Side-chain swaps in a nanobody against an Olsenella protein

The target is a putative Se/S carrier protein-like domain-containing protein from Olsenella, possibly a single domain of it: MAAQMRLVATFVSHFAAMRFRGLCQKAGWEVELMPVPRSLSSSCGTCASYVPGTAEELLPAGAKEDELELVARESKDGFEVVWRHEG

The starting nanobody, numbered straight along its chain rather than by an antibody scheme, is: QVQLVESGGGVVQTGDSLMLSCTVSGHTSNINAMGWFRQTPRKQREFVAAIVIVPDATIYGNSVKGRFTVSRDNAKNMVYLRMNSLKPEDTAVYFCAVARLIRGPARNEEAYDYWGQGTQVTVSS

Backbone model:
């Protein structure tokens, strides 16, 4: 069985991080806002650590691409960026 | 802009196989999901199958699981749907869809950003 992963999302603003947390909470997903890890760059110092509800999902319904900077997967070697906003 | 063109539709007999293709063109970088939906004139669009690139997953609708296979060719920007053991109830217009960043379940049509015009599949009894 594939294990669900803990992901980290970074945001263009603190407001975007708070909105994202709300979306995860609405979906019933585990989520916590925390300081951005040193190994990731971000426009704001707050990121979301979260676990999607299924192994098939990446972001909660209602997420907006222009509010996100990146999504990374936690691994044994730190963080692996799995999606990054273009442009 | 992303443009999608489905092909491979046609008229076949019950029990036949058919492969649909979807050519994805335009600004195709950073596509995270590719899916197939189908619709008859009097019903809402039904989820058929999807590939989500991250997390790496392949999803099928219950009515087609075991009979249909979705696949992709990254180098050619192509998405395929191989349909085996076709039945009259598979008769529909089949649509290809893609999303740059999937949000929520891939089964939901709202998760997808771009859609093709569709290709007709008709399965005779």
């Amino acid at each position: 069985m594939a294990a669900q992963m803990r992901l980290v999302a970074t945001f263009v603003s603190h407001f975007a991080a708070m909105r994202f947390r709300g979306l995860c909470q609405k979906a019933g997903w585990e989520v916590e806002l925390m300081p951005v890890p040193r190994s990731l760059s971000s426009s704001c110092g707050t990121c979301a650590s979260y676990v999607p509800g299924t192994a098939e999902e990446l972001l909660p319904a209602g997420a907006k691409e222009d509010e996100l900077e990146l999504v990374a997967r936690e691994s044994k070697d730190g963080f692996e960026v799995v999606w990054r906003h273009e442009g | 802009q992303v443009q999608l063109v489905e092909s491979g539709g046609g008229v076949v007999q019950t029990g036949d196989s058919l492969m649909l293709s979807c050519t994805v063109s335009g600004h195709t970088s950073n596509i995270n999901a590719m899916g197939w939906f189908r619709q008859t004139p009097r019903k809402q669009r039904e989820f058929v199958a999807a590939i989500v690139i991250v997390p790496d997953a392949t999803i099928y609708g219950n009515s087609v699981k075991g009979r249909f296979t979705v696949s992709r060719d990254n180098a050619k920007n192509m998405v395929y749907l191989r349909m085996n053991s076709l039945k009259p109830e598979d008769t529909a217009v089949y649509f290809c869809a893609v999303a740059r960043l999937i949000r929520g379940p891939a089964r939901n049509e709202e998760a997808y950003d771009y859609w093709g015009q569709g290709t007709q599949v008709t399965v005779s009894s």

Every structure and every effect on binding described here is a computer prediction, and none has been measured.

1. Is it true that G104L would leave binding to the target unaffected? No, binding is predicted to drop. In the template, meaning the best design so far, G104 of the binder's CDR3 loop forms a backbone-to-backbone hydrogen bond with the target's L59. The variant has no reliable placement on the target. Glycine allows close approaches and backbone angles that leucine resists, and this pairing may depend on them.

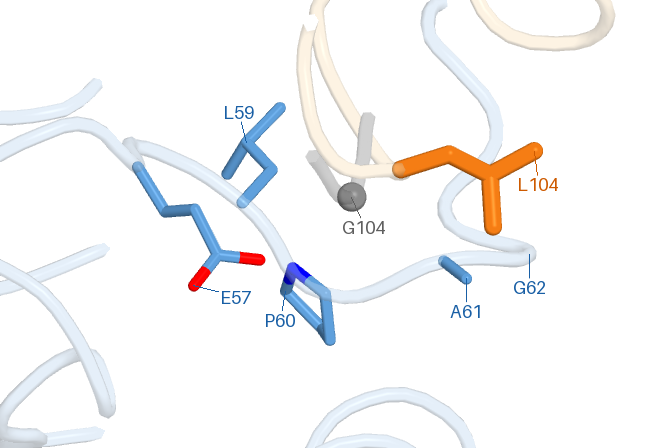
G104L, overlaid on the template's pose near target E57, L59 and P60, with the old side chain gray, the new one orange and target residues blue. Here and below, any dashes link polar atoms that lie close in one sampled model; the text counts only contacts that most of the models share.

2. Does I102K help, hurt or make no difference? It hurts, according to the prediction. The binder's I102, in CDR3, only grazes target L59, and the lysine variant yields no dependable pose. So faint a contact hardly explains the loss, though a charged side chain may be unwelcome beside the target's leucine.

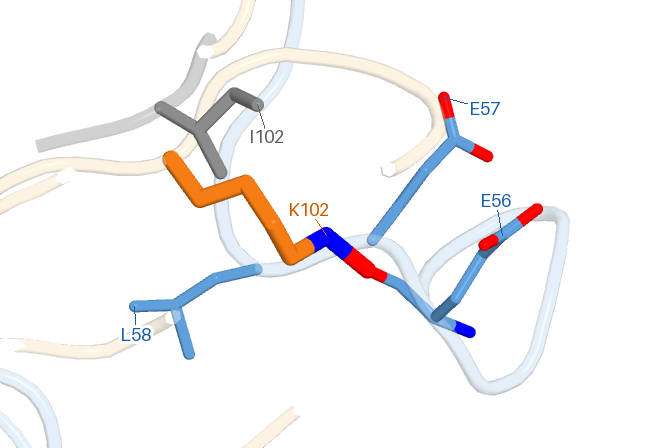
I102K, shown with target E56, E57 and L58.

3. What happens to binding in the L101D+P105D variant? It is expected to go down. In the template's CDR3, L101 rests against target L59, E65 and W83, and P105 against target E57. The variant's position is uncertain. Aspartates would remove nonpolar surface and bring negative charge close to glutamates, both plausible costs, but the two swaps cannot be judged separately.

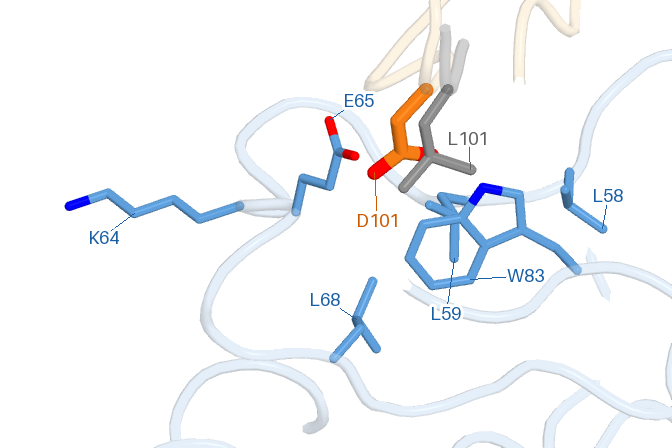
L101D, overlaid on the template's pose among target L58, L59, E65 and W83.

4. Where does the S29R variant land relative to the template? About on par in predicted binding, and the template is kept. The binder's S29, in CDR1, hydrogen-bonds to target E86. Arginine could in principle pair with that glutamate, but the variant's pose is too uncertain to show whether it does.

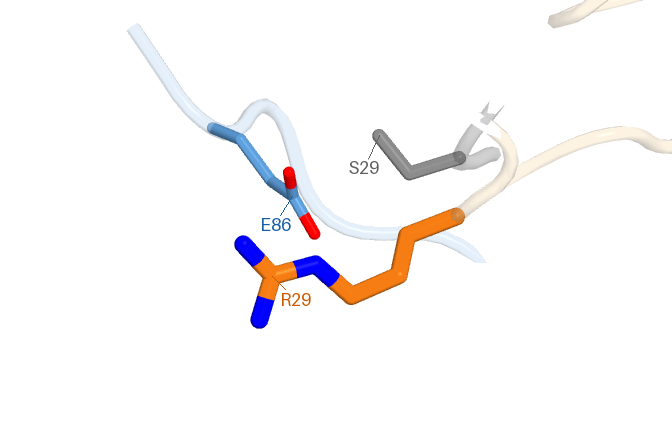
S29R, shown with target E86.

5. Would R103W leave binding unaffected? No, modelled binding falls. The binder's R103 lies against target L59 and A63, and no trustworthy pose emerges with tryptophan in its place. Arginine is flexible and positively charged, which may suit this glutamate-rich stretch of the target better than a rigid, neutral ring does.

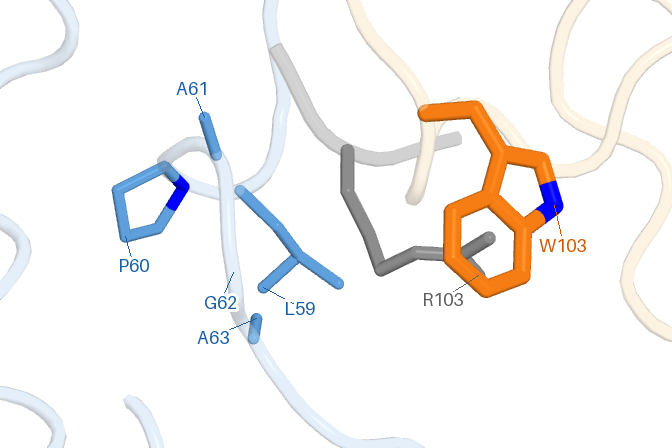
R103W, beside the target stretch from L59 to A63.

6. Is S29V+G104V helpful, harmful or neutral? It is predicted to be harmful. Valine lacks the hydroxyl that serine can offer target E86, and its branched side chain restricts the backbone where G104 pairs with target L59. The variant cannot be placed with confidence. The result echoes G104L, though either swap could contribute.

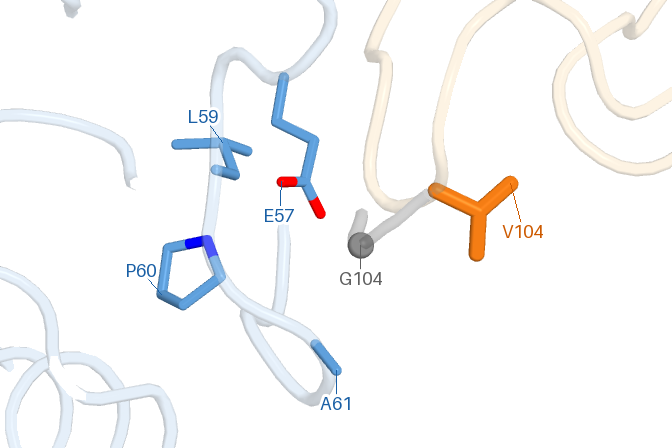
G104V, shown with target E57, L59, P60 and A61.

7. What becomes of binding with L101R+R103H? It likely goes down, by the prediction. The template's L101 sits against target L59, E65 and W83, and its R103 against L59 and A63, while the variant has no settled pose. Arginine at 101 might complement E65, but it would also put a charge between two hydrophobic target residues. Histidine at 103 is shorter than arginine and mostly uncharged. Either change could be the costly one.

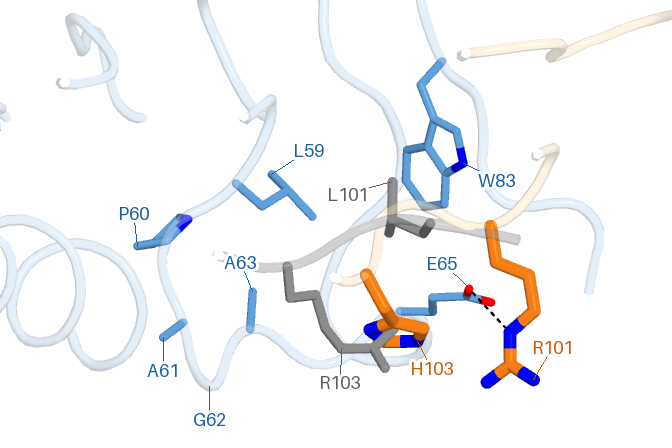
L101R+R103H, shown with target L59, A63, E65 and W83.

8. Where does S29I+R100L stand against the template? Below it in predicted binding. The binder's S29 hydrogen-bonds to target E86, and R100, in CDR3, just brushes target E65 and W83. The variant's own contacts cannot be read reliably. Both swaps put hydrocarbon where a polar group faced a glutamate, which may be a poor match for this acidic surface.

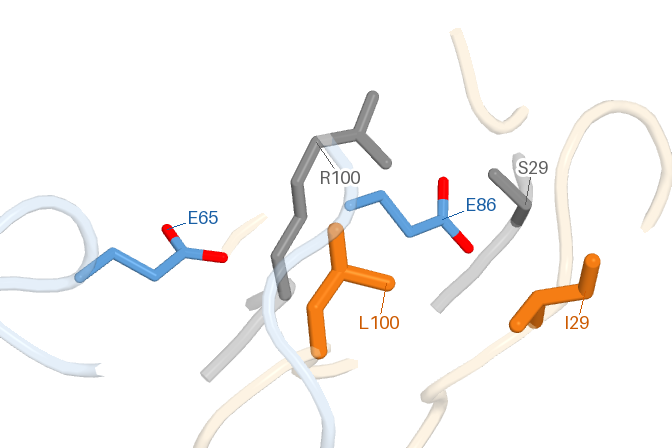
S29I+R100L, shown with target E65 and E86.

9. Is it true that V54P+I59Y would make no difference to binding? No, the computed binding drops. Both positions belong to the binder's CDR2 region, where V54 meets V82 on a target strand and I59 leans on target E56. No convincing pose is found for the variant. Proline could bend the loop away from V82, or tyrosine could be too bulky beside E56, and this pair does not distinguish the two.

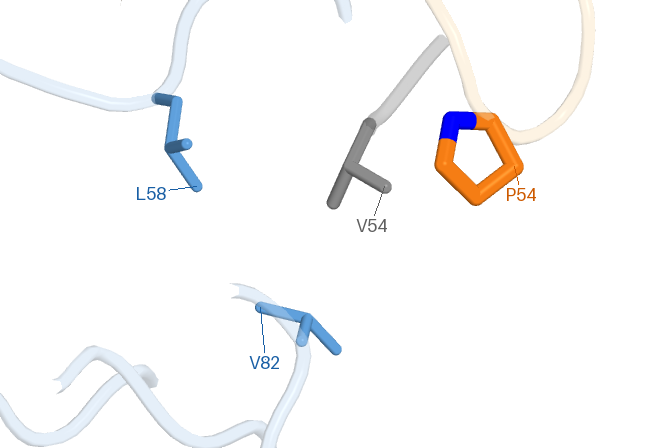
V54P, overlaid on the template's pose near target L58 and V82.

10. Does R100Y+P105N help, hurt or do neither? It is expected to hurt. In the template, R100 lightly contacts target E65 and W83, and P105 rests on target E57. The variant's placement is in doubt, so the cause is unclear. It gives up a positive charge near an acidic surface as well as proline's restraint on CDR3, and neither new side chain restores that charge.

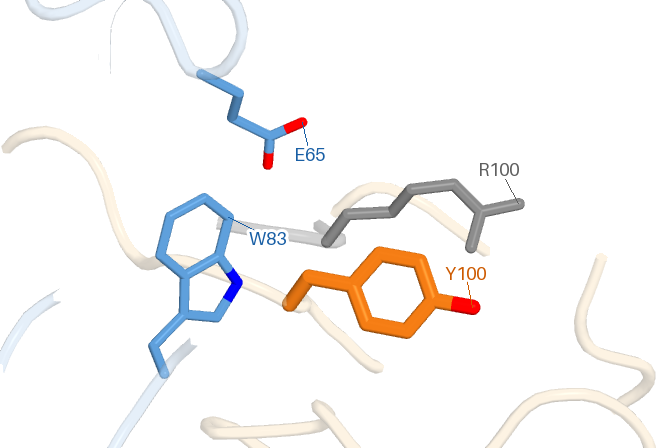
R100Y, shown with target E65 and W83.

11. What happens to binding in the P55E variant? It is predicted to stay about the same. The binder's P55, in CDR2, lies along the target loop from A55 to L58, whereas the glutamate contacts target M5 and A55. Elsewhere, binder H27 reaches target E86, N32 hydrogen-bonds to the backbone of target V82, and V52 takes over from binder A57 against target E56. The gains and losses appear to cancel, and the template is retained.

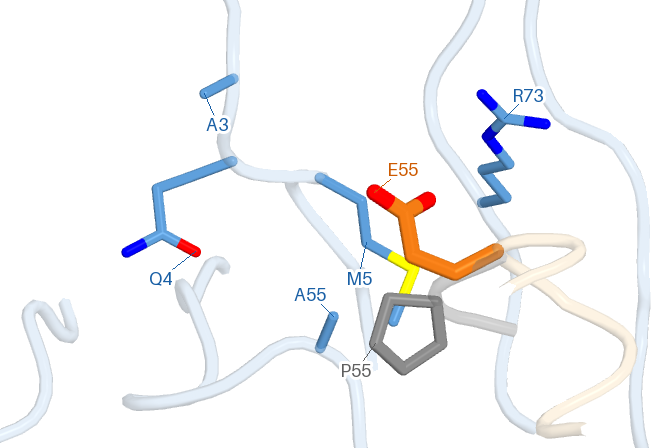
P55E, with the old binder laid onto the new pose near target M5, A55 and R73.

12. How does the G104N variant compare with the template? It falls below it in predicted binding. Asparagine tolerates some of glycine's unusual backbone angles, yet it gives no dependable pose here, so the backbone bond to target L59 cannot be confirmed. With both leucine and a polar residue faring worse, lack of room or flexibility seems a likelier cause than polarity.

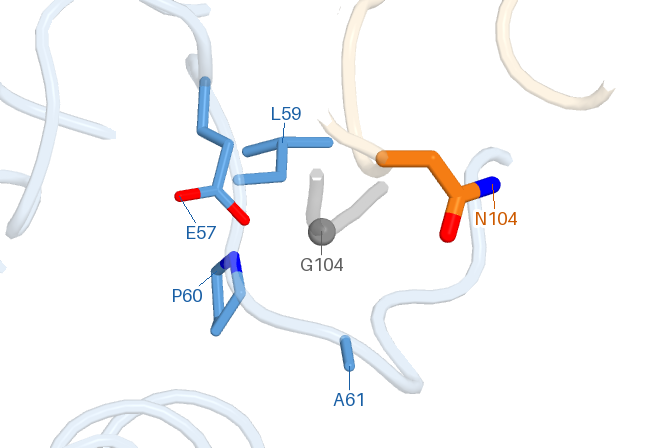
G104N, shown with target E57, L59, P60 and A61.

13. Would binding be unaffected by L101I+G104L? No, it is predicted to weaken, and the variant has no well-defined pose. Isoleucine keeps the hydrophobic character that L101 presents to target L59 and W83, but branches closer to the backbone. Since G104L is already unfavorable alone, the result says little about isoleucine at 101, except that it does not rescue that swap.

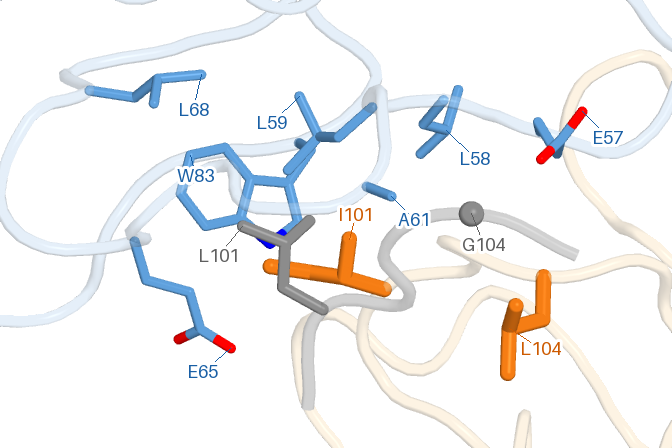
L101I+G104L, shown with target L58, L59, E65 and W83.

14. Is I102L+P105R helpful, harmful or neutral? It is helpful in the prediction, and the variant becomes the template. Where I102 only skimmed target L59, L102 settles against target E57 and L58 and forms a backbone-to-backbone hydrogen bond with L59. R105 keeps proline's contact with E57 and adds a salt bridge to target E56. Nearby, binder R103 and A106 gain hydrogen bonds to the backbones of target A63 and E56, respectively. In CDR2, V52 meets target E56, while A57 leaves it and P55 leaves both E56 and E57. Closer backbone pairing and complementary charge plausibly explain the gain, but neither swap can take the credit alone.

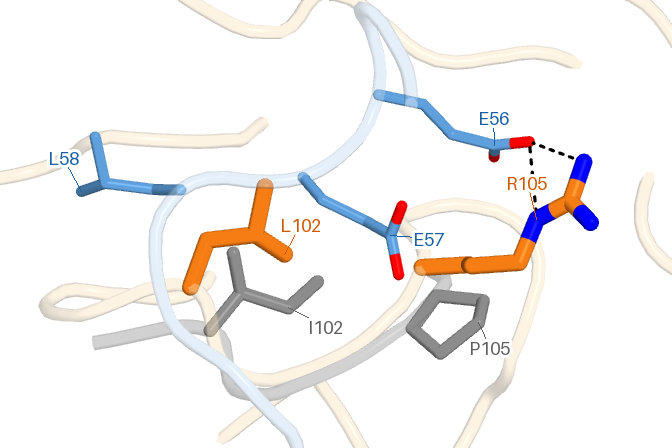
I102L+P105R, shown with target E56, E57 and L58.

15. What does V52F+V54G do to binding? Predicted binding goes down sharply. In the new template, binder V52 touches target E56, and V54 nestles against target M5 and V82. The variant cannot be positioned reliably. Phenylalanine may crowd the target's loop, while glycine removes a hydrophobic side chain and loosens CDR2, so either or both could be responsible.

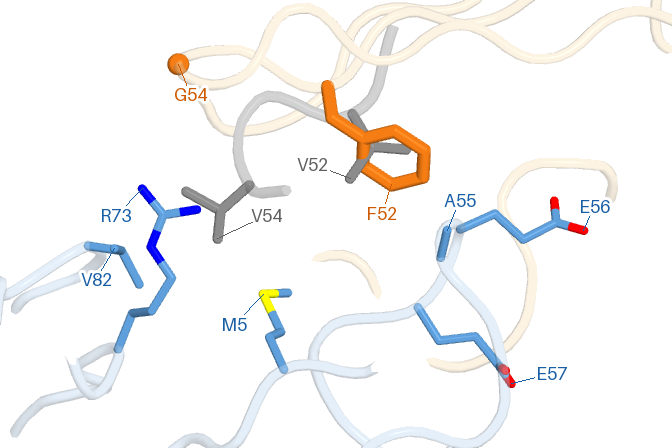
V52F+V54G, overlaid on the template's pose near target M5, E56 and V82.

16. Where does the G104S variant land relative to the template? Below it, as modelled. The binder's G104 still pairs its backbone with that of target L59 in this template, and the serine variant has no clear pose. That even so small a side chain fares worse strengthens the inference that the loop needs glycine's compactness or freedom here.

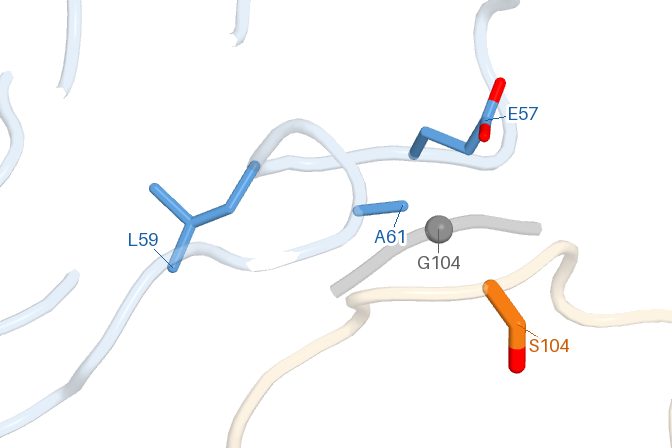
G104S, shown with target E57, L59 and A61.

17. Is it true that R103Y would leave binding unchanged? No, it is expected to drop. The template's R103 lies against target L59 and A63 and hydrogen-bonds to the A63 backbone. Tyrosine can also donate a hydrogen bond, but the variant's pose remains uncertain. As with tryptophan, a ring seems a poor substitute for arginine's flexible reach and charge.

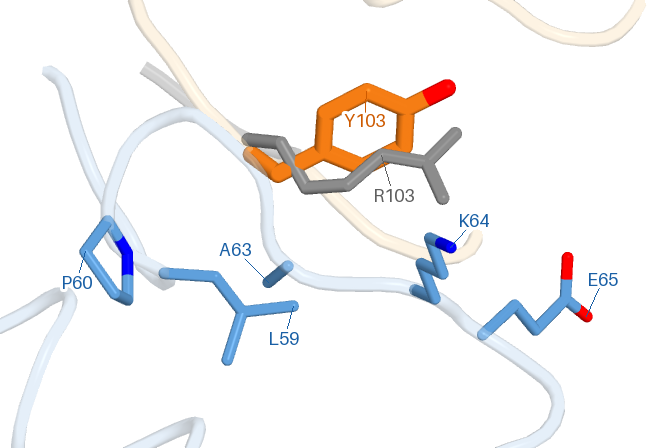
R103Y, shown with target L59, A63, K64 and E65.

18. Does P55F help, hurt or make no difference? It helps greatly in the prediction, and the variant becomes the template. The binder's P55 contacts target M5 and A55. Phenylalanine keeps both and extends to target L7 and P52. Binder N32 also gains a hydrogen bond to the backbone of target V82, and A57 meets target A55, while V54 loses touch with M5. P55E also removed the proline and gained the N32 bond, on the earlier template, without a clear benefit. That points to the ring's fit against this hydrophobic patch as the likely source of the gain.

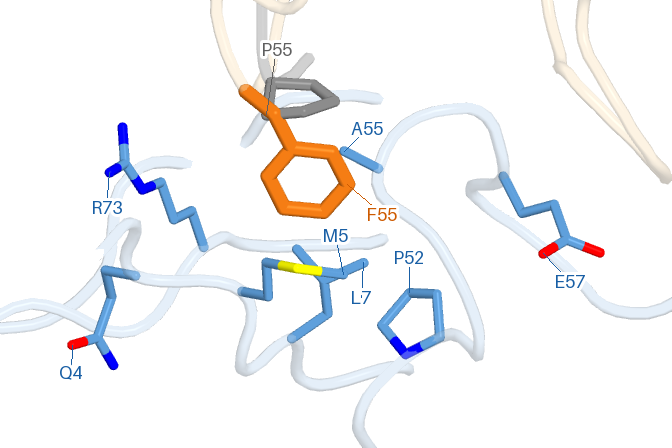
P55F, shown with target M5, L7, P52 and A55.

19. What happens to binding with A106V+D113N? It is predicted to go up, and this variant takes over as the template. In CDR3, V106 keeps alanine's backbone-to-backbone bond and side-on contact with target E56, though a further backbone hydrogen bond to E56 disappears. Position 113 has no steady target contact before or after. Binder F55 and L101 now reach target L58, and N32 rests against target V82. Meanwhile binder V52 leaves target E56, A57 leaves target A55, and R100 loses a salt bridge to target E86. Valine may steady the loop, and removing a negative charge may suit the acidic target, but the contacts do not settle which swap matters.

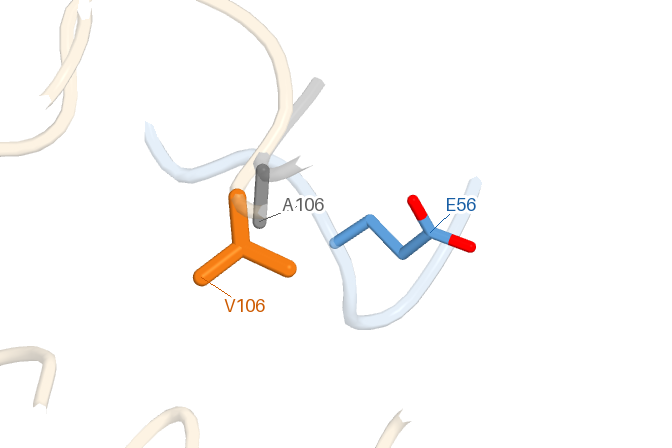
A106V, shown with target E56.

The best design overall carries P55F+I102L+P105R+A106V+D113N. It is predicted to bind far better than the starting nanobody, and its interface is modelled with confidence.

Its sequence is: QVQLVESGGGVVQTGDSLMLSCTVSGHTSNINAMGWFRQTPRKQREFVAAIVIVFDATIYGNSVKGRFTVSRDNAKNMVYLRMNSLKPEDTAVYFCAVARLLRGRVRNEEAYNYWGQGTQVTVSS

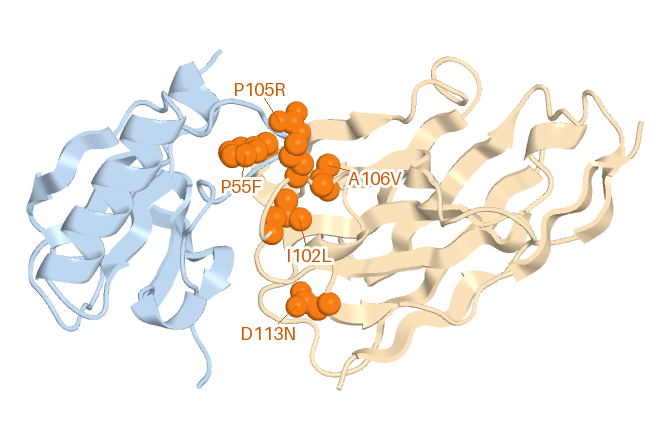
The whole final complex, with the target pale blue, the binder pale orange and the side chains that differ from the start as orange spheres.

What does this target want from a binder? The predictions favor hydrophobic side chains over its nonpolar surface. The clearest case is phenylalanine at binder position 55, which covers target M5, L7, P52, A55 and L58. Binder V54 lies against target L58, R73 and V82, L101 against L58, L59, V71 and W83, and L102 against L58, making that target leucine a hub for CDR2 and CDR3.

Around this core, the predictions favor positive and polar partners for the target's glutamates. In the final model, binder R103, R105 and R107 form salt bridges with target E65, E57 and E56, respectively, while V106 pairs its backbone with E56 and I59 rests against the same residue. In CDR1, H27, S29 and N30 hydrogen-bond to target E86, and N30 and N32 bond to the backbones of target R84 and V82. Binder position 104 is best left as glycine, probably for the sake of loop shape, although its bond to target L59 is not among the final contacts.

The predictions argue against a side chain at 104, an aromatic ring at 103 and lysine at 102. More tentatively, because these swaps came only in pairs, they also disfavor a charge at 101, loss of the valine at 54 or the arginine at 100, and a purely hydrophobic residue at 29.